A tyrosine on one strand of the target, a DUF2958 domain-containing protein from Tenacibaculum, lies where the starting nanobody's CDR1 and CDR2 loops meet. Acidic residues flank it, while CDR3 covers a neighbouring hydrophobic patch.

Target: MELLTDTLRKRFQEIGRQDNTSDPIVIAKFFNPSGAGTWFATEYYPEDQVFYCYVTGLFEDEWGYTSLIEMKAYKSQFGLGIERDICFQEQRFSKIKEIHGE

Starting nanobody: EVQLQASGGGFVQPGGSLRLSCAASGSTRSLVSVGWFRQAPGKEREFVSAIRIFRDIKSYYADSVKGRFTISRDNSKNTVYLQMNSLRAEDTATYYCAPGWLWLLLDAEDYWGQGTQVTVSS

All structures and outcomes here are computed, with each effect judged from a predicted interface and none measured. Numbering runs sequentially along each chain, without an antibody scheme, making that tyrosine Y65. Mutations are always in the binder, and each mutant is compared with the baseline, the best design so far.

## Mutant 1

F54Y with A108E ranks about level with the baseline, so neither is kept. In CDR2, the tyrosine retains phenylalanine's contacts with the target's D48, V50 and Y65 and adds a hydrogen bond to D48. In CDR3, A108 lay against target Y74, whereas glutamate only grazes K75. A gain and a loss may cancel.

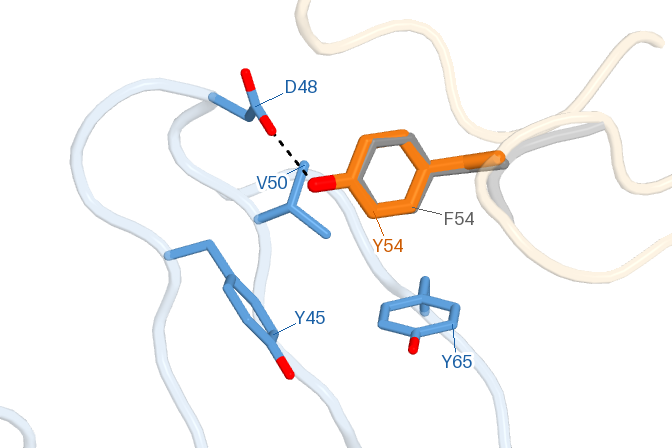
F54Y near target D48, V50 and Y65, with the old side chain gray, the new one orange and target residues blue. Throughout, dashed lines are the polar contacts of just the one model drawn; only those that persist from model to model count as bonds in the text.

## Mutant 2

S30Y with R52A ranks far worse. Serine in CDR1 only brushes the target, and tyrosine settles against its D48 and I69. In CDR2, alanine gives up arginine's hydrogen bond to the backbone of target W63. The binder's K58 and Y60 also lose polar links to target E60 and E62, suggesting that this acidic edge loosens.

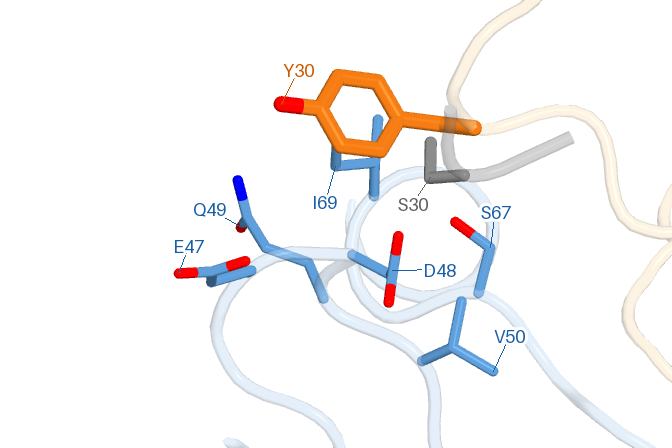
S30Y beside target D48, S67 and I69.

## Mutant 3

S30N with R55L is a poorer predicted binder. Asparagine rests against the target's S67 and I69. Leucine in CDR2 still meets target Y45 and Y65 but loses arginine's hydrogen bond to Y45. Removing a positive charge near target R17 ought to help, yet any such relief appears outweighed.

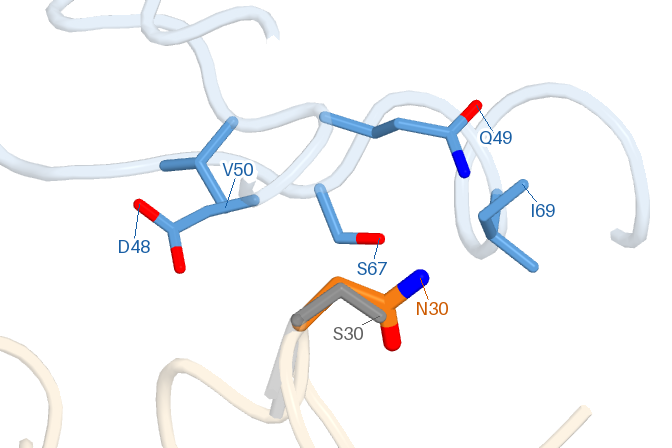
S30N beside target S67 and I69.

## Mutant 4

The pair R55H and L105K is predicted to be harmful. Histidine reaches target Y65 but no longer Y45. In CDR3, lysine leaves the target's L58 and Y74, where leucine sat, for F59, which the binder's L104 stops touching. A charged group probably suits this hydrophobic patch poorly.

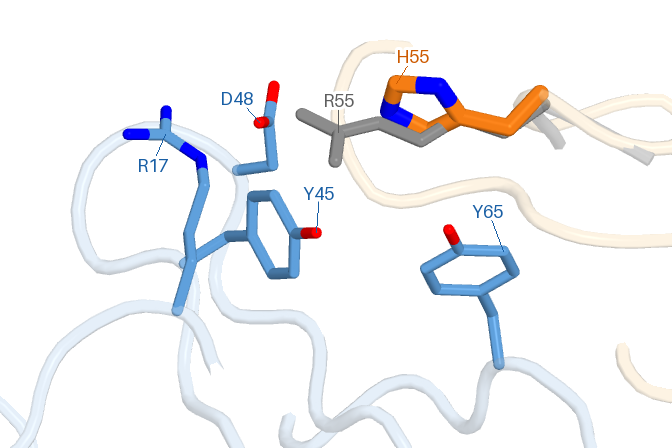
R55H among target R17, Y45 and Y65.

## Mutant 5

R52D with R55F ranks far worse. The complex cannot be placed reliably, so the new contacts are unknown. The arginines had hydrogen-bonded to the target's W63 backbone and Y45. Neither replacement can donate such a bond, and aspartate might also be repelled by target E62.

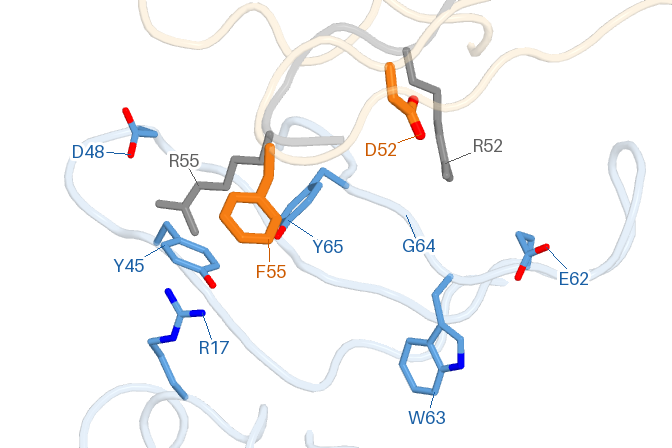
R52D and R55F near target Y45, E62, W63 and Y65.

## Mutant 6

S30Q and D107L together make a poorer predicted binder. Glutamine finds no lasting contact. In CDR3, aspartate had hydrogen-bonded to the target's Y74 and paired backbones with Q77, while leucine merely skims Y74. The binder's R29 also slips off target D48, so both loops lose something.

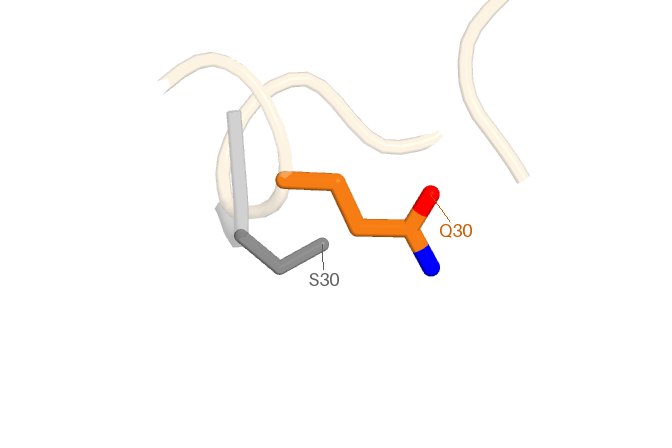
S30Q with the old binder laid onto the new pose, and no target residue close enough to draw.

## Mutant 7

Combining S30K with L104K is predicted to be very harmful. K30 forms a salt bridge with target D48, but the binder's R29 loses its hold on E47 and D48. In CDR3, K104 keeps leucine's contacts with target L58 and F59 and hydrogen-bonds to the L58 backbone. Placing a charge against these nonpolar residues may cost more than the new bonds return.

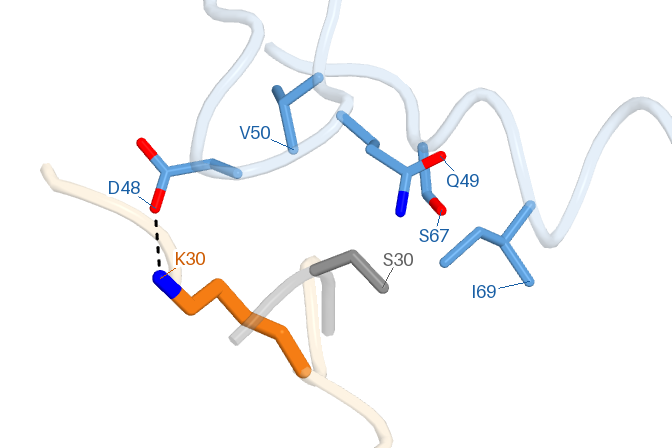
S30K beside target D48, Q49 and V50.

## Mutant 8

S30R with L104N also ranks far worse. No dependable arrangement of the complex emerges, leaving the cause uncertain. Arginine is much bulkier than the lightly touching serine, and asparagine is a small, polar substitute for the leucine that covered target L58 and F59.

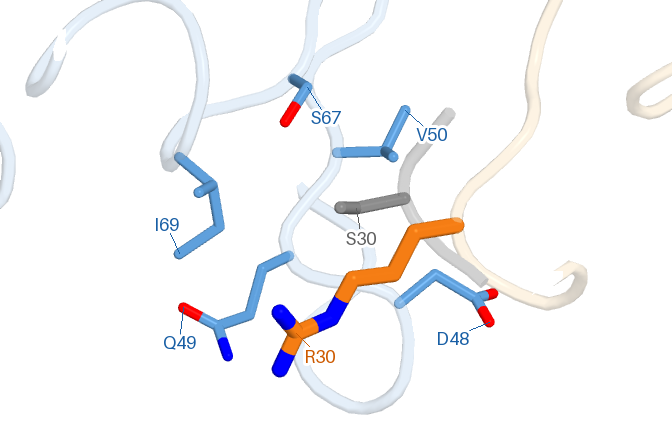
S30R near target D48, S67 and I69.

## Mutant 9

F54L with P99Y ranks below the baseline. Leucine retains only target V50, giving up the ring's contacts with D48 and Y65, and the binder's R29 leaves D48 too. In CDR3, tyrosine leans on target E70, which proline hardly reached. The lost aromatic surface is a plausible cause, though removing proline could also alter the loop.

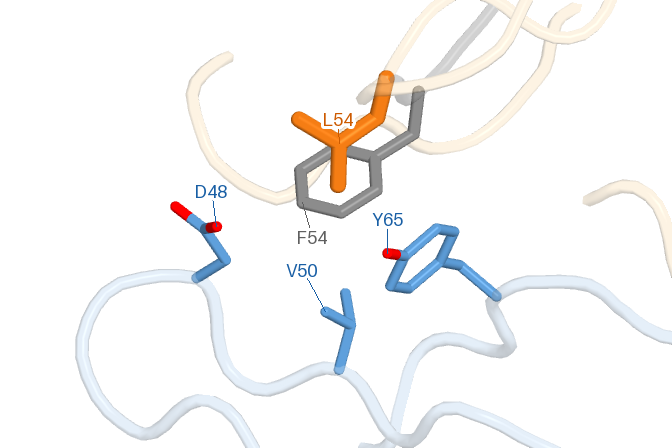
F54L among target D48, V50 and Y65.

## Mutant 10

L102F with D107G ranks better and becomes the baseline. CDR3 residue 102 moves from the target's W39 and I82 to L58, while the binder's W103 takes up W39 and T66. Glycine surrenders aspartate's hydrogen bonds to target Y74 and Q77. Unlike the earlier leucine at 107, it adds backbone freedom, which may let the loop resettle, but neither mutation is tested alone.

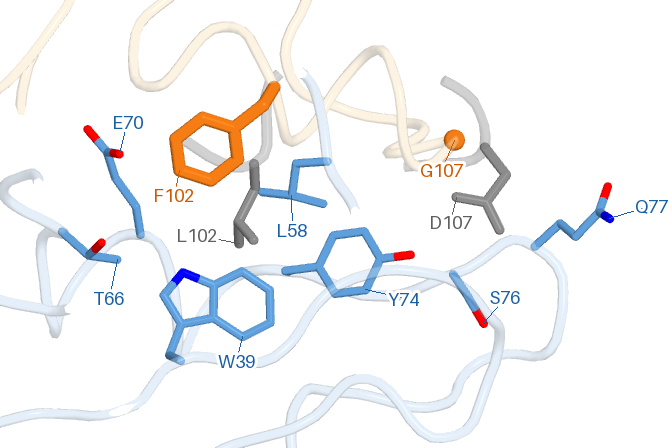
L102F and D107G among target W39, L58, Y74 and Q77.

## Mutant 11

F54Y with the reversion F102L is a better predicted binder, and both are carried forward. Tyrosine again adds a hydrogen bond to target D48 while preserving the ring's contacts. Leucine touches target L58 just as phenylalanine did, so the larger ring is evidently dispensable. The hydroxyl is a tempting explanation, although F54Y brought no net gain alongside A108E.

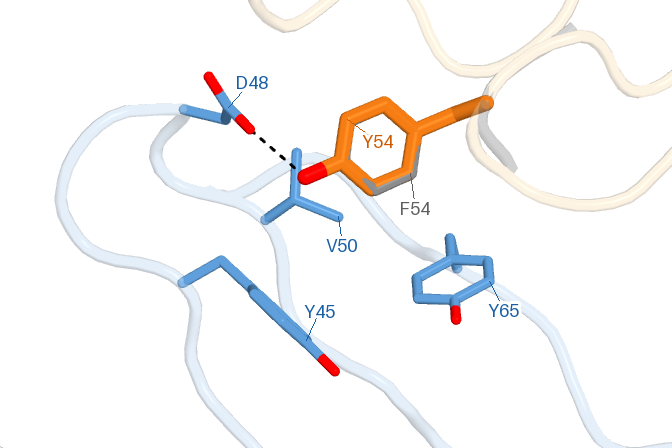
F54Y among target D48, V50 and Y65.

## Mutant 12

Y54H with L102I is predicted to be harmful. Histidine keeps the hydrogen bond to target D48 and the contact with Y65, but no longer lies against D48 or V50. Isoleucine leaves target L58 and only grazes E70, and the binder's L106 loses A36. Shape may matter at both positions, beyond hydrogen bonding or hydrophobicity alone.

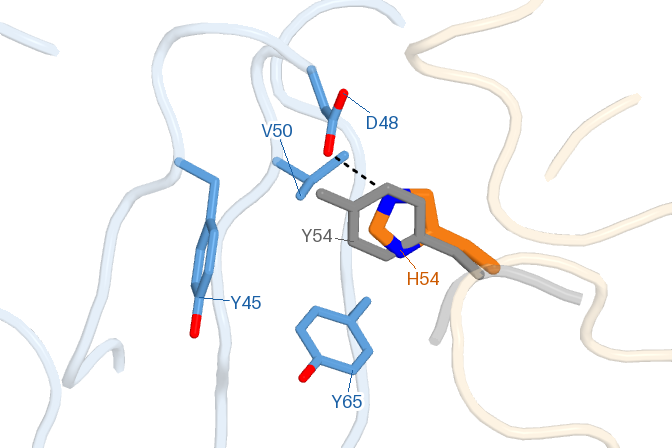
Y54H among target D48, V50 and Y65.

## Mutant 13

S33A with L106G ranks better, giving a new baseline. CDR1 residue 33 has no consistent target contact in either form. In CDR3, glycine sheds leucine's contacts with the target's A36, L58 and Y74 but keeps the backbone hydrogen bond to Y74. The binder's L102 shifts from L58 to W39, and W101 gains a backbone bond to target E70. The loop seems to reseat, though an indirect effect of S33A remains possible.

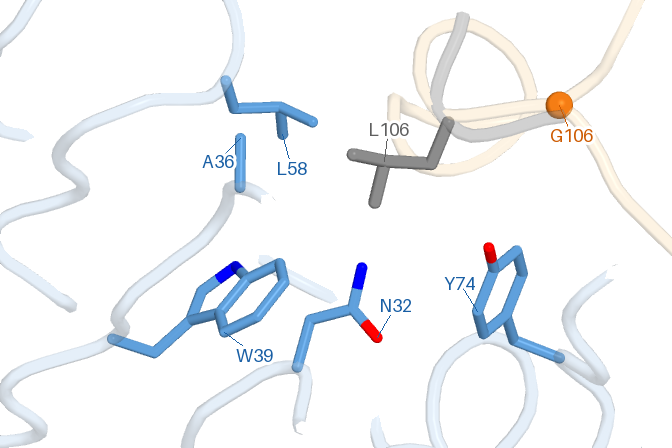
L106G near target A36, L58 and Y74.

## Mutant 14

R52K with G106Y yields a poorer predicted binder. Lysine reproduces the baseline arginine's salt bridge to target E62 and hydrogen bond to the W63 backbone. Tyrosine contacts target L58 and Y74 but loses glycine's backbone bond, while the binder's L105 leaves Y74 and A108 unpairs from K75. These losses suggest that bulk at 106 displaces its neighbours.

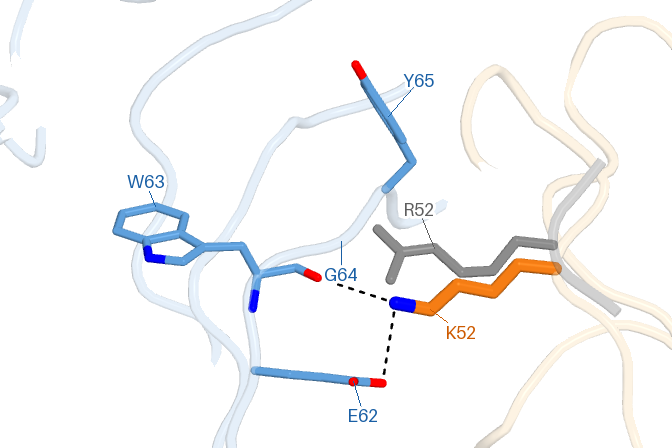
R52K beside target E62 and W63.

## Mutant 15

V32T with E109G ranks worse. In CDR1, threonine touches the same target residues as valine, namely V50, Y65 and T66. CDR3 residue 109 makes no persistent contact before or after. The contacts do not explain the decline, though a partly buried hydroxyl or a looser loop could contribute.

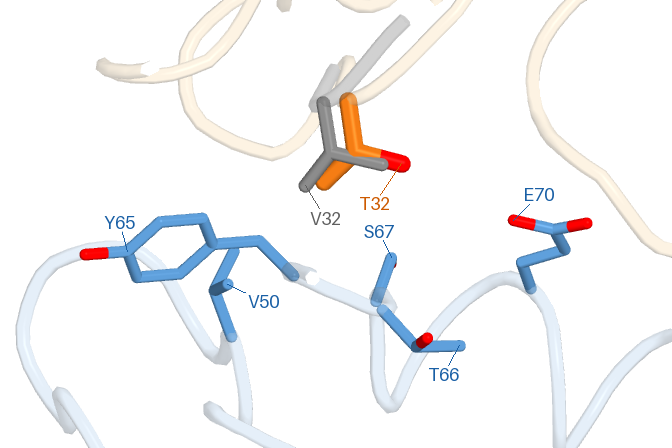
V32T among target V50, Y65 and T66.

## Mutant 16

S30D with G100K is predicted to be strongly harmful. Aspartate hydrogen-bonds to target S67 and meets I69, but brings its charge close to E70. In CDR3, glycine had brushed E70, and lysine finds no stable partner. The binder's R52 and K58 lose their salt bridges to target E62, and Y60 leaves F59, suggesting a wider disturbance.

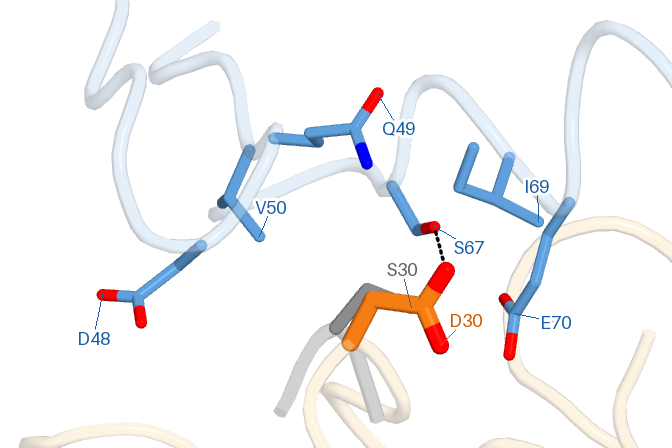
S30D near target S67, I69 and E70.

## Mutant 17

The pair D56M and W101E is predicted to be harmless but brings no clear gain, and the baseline stands. In CDR2, methionine rests on target Y65, which aspartate only brushed. In CDR3, glutamate keeps the backbone bond to target E70, hydrogen-bonds to W39 and T66, and touches L58. The binder's R52 loses its bond to target W63, perhaps offsetting these additions.

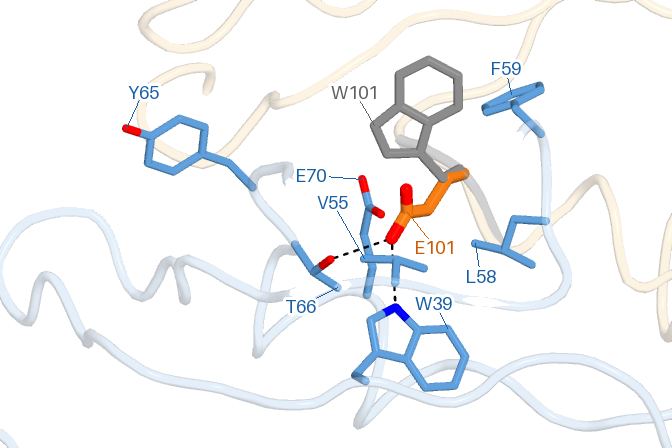
W101E among target W39, L58, T66 and E70.

## Mutant 18

R55K with L104D ranks far worse. Lysine preserves arginine's contacts with the target's Y45 and Y65. Aspartate abandons target L58 and F59 to hydrogen-bond with N32 and Y74, and the binder's W101 and L102 lose their backbone bonds to target E70. Disruption of the hydrophobic patch is the likelier cause, consistent with the other polar replacements at 104.

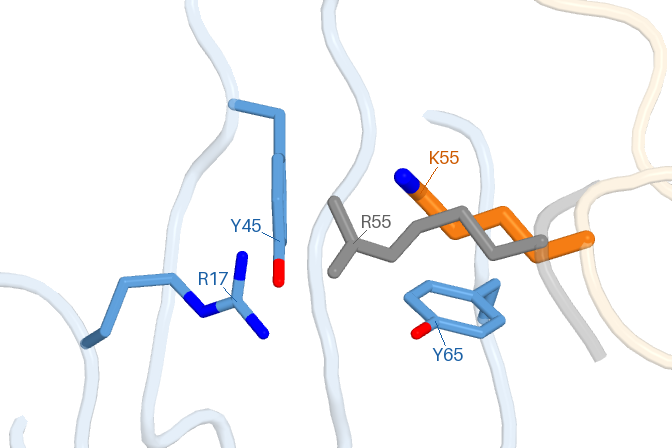
R55K near target R17, Y45 and Y65.

## What the target wants

The best design overall is mutant 13, which carries S33A, F54Y, L106G and D107G. It ranks far better than the start and has a confidently predicted interface.

Final nanobody: EVQLQASGGGFVQPGGSLRLSCAASGSTRSLVAVGWFRQAPGKEREFVSAIRIYRDIKSYYADSVKGRFTISRDNSKNTVYLQMNSLRAEDTATYYCAPGWLWLLGGAEDYWGQGTQVTVSS

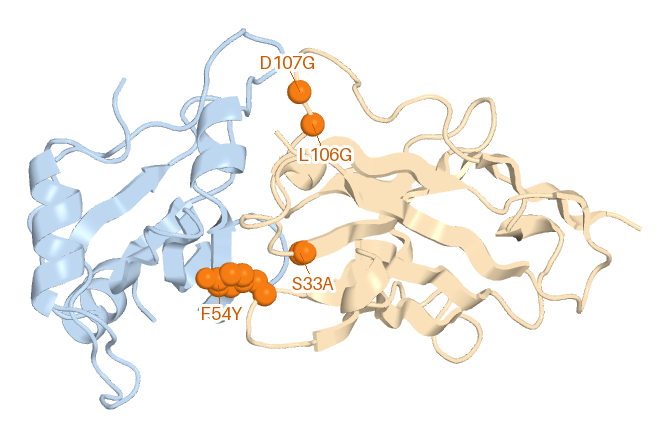
The final complex, with the target pale blue, the binder pale orange and side chains that differ from the start as orange spheres.

Because mutations came in pairs, preferences at single positions remain inferences. Around the target's V50 and Y65, the predictions favor nonpolar V32 and a large aromatic residue at 54, with tyrosine also bonding to D48. They favor keeping arginine at 55, against target Y45 and Y65, despite the nearby R17. The acidic flanks suit positive binder residues, with R29 at target D48 and both R52 and K58 at E62. The binder's framework residues F47 and Y60 cover target F59.

In CDR3, the predictions favor leucines on the hydrophobic patch. L102 meets the target's W39, M71, Y74 and I82, L104 covers L58 and F59, and L105 lies against A36, L58 and Y74. Glycines at 106 and 107 appear to help the loop settle, with backbone hydrogen bonds to target E70, Y74 and K75 holding it in place.

The predictions argue against polar or charged side chains at 104 and 105, restoring bulk at 106, and replacing either CDR2 arginine. They also favor leaving S30 small, since every mutant that enlarges it ranks worse, even when it gains a salt bridge or hydrogen bond.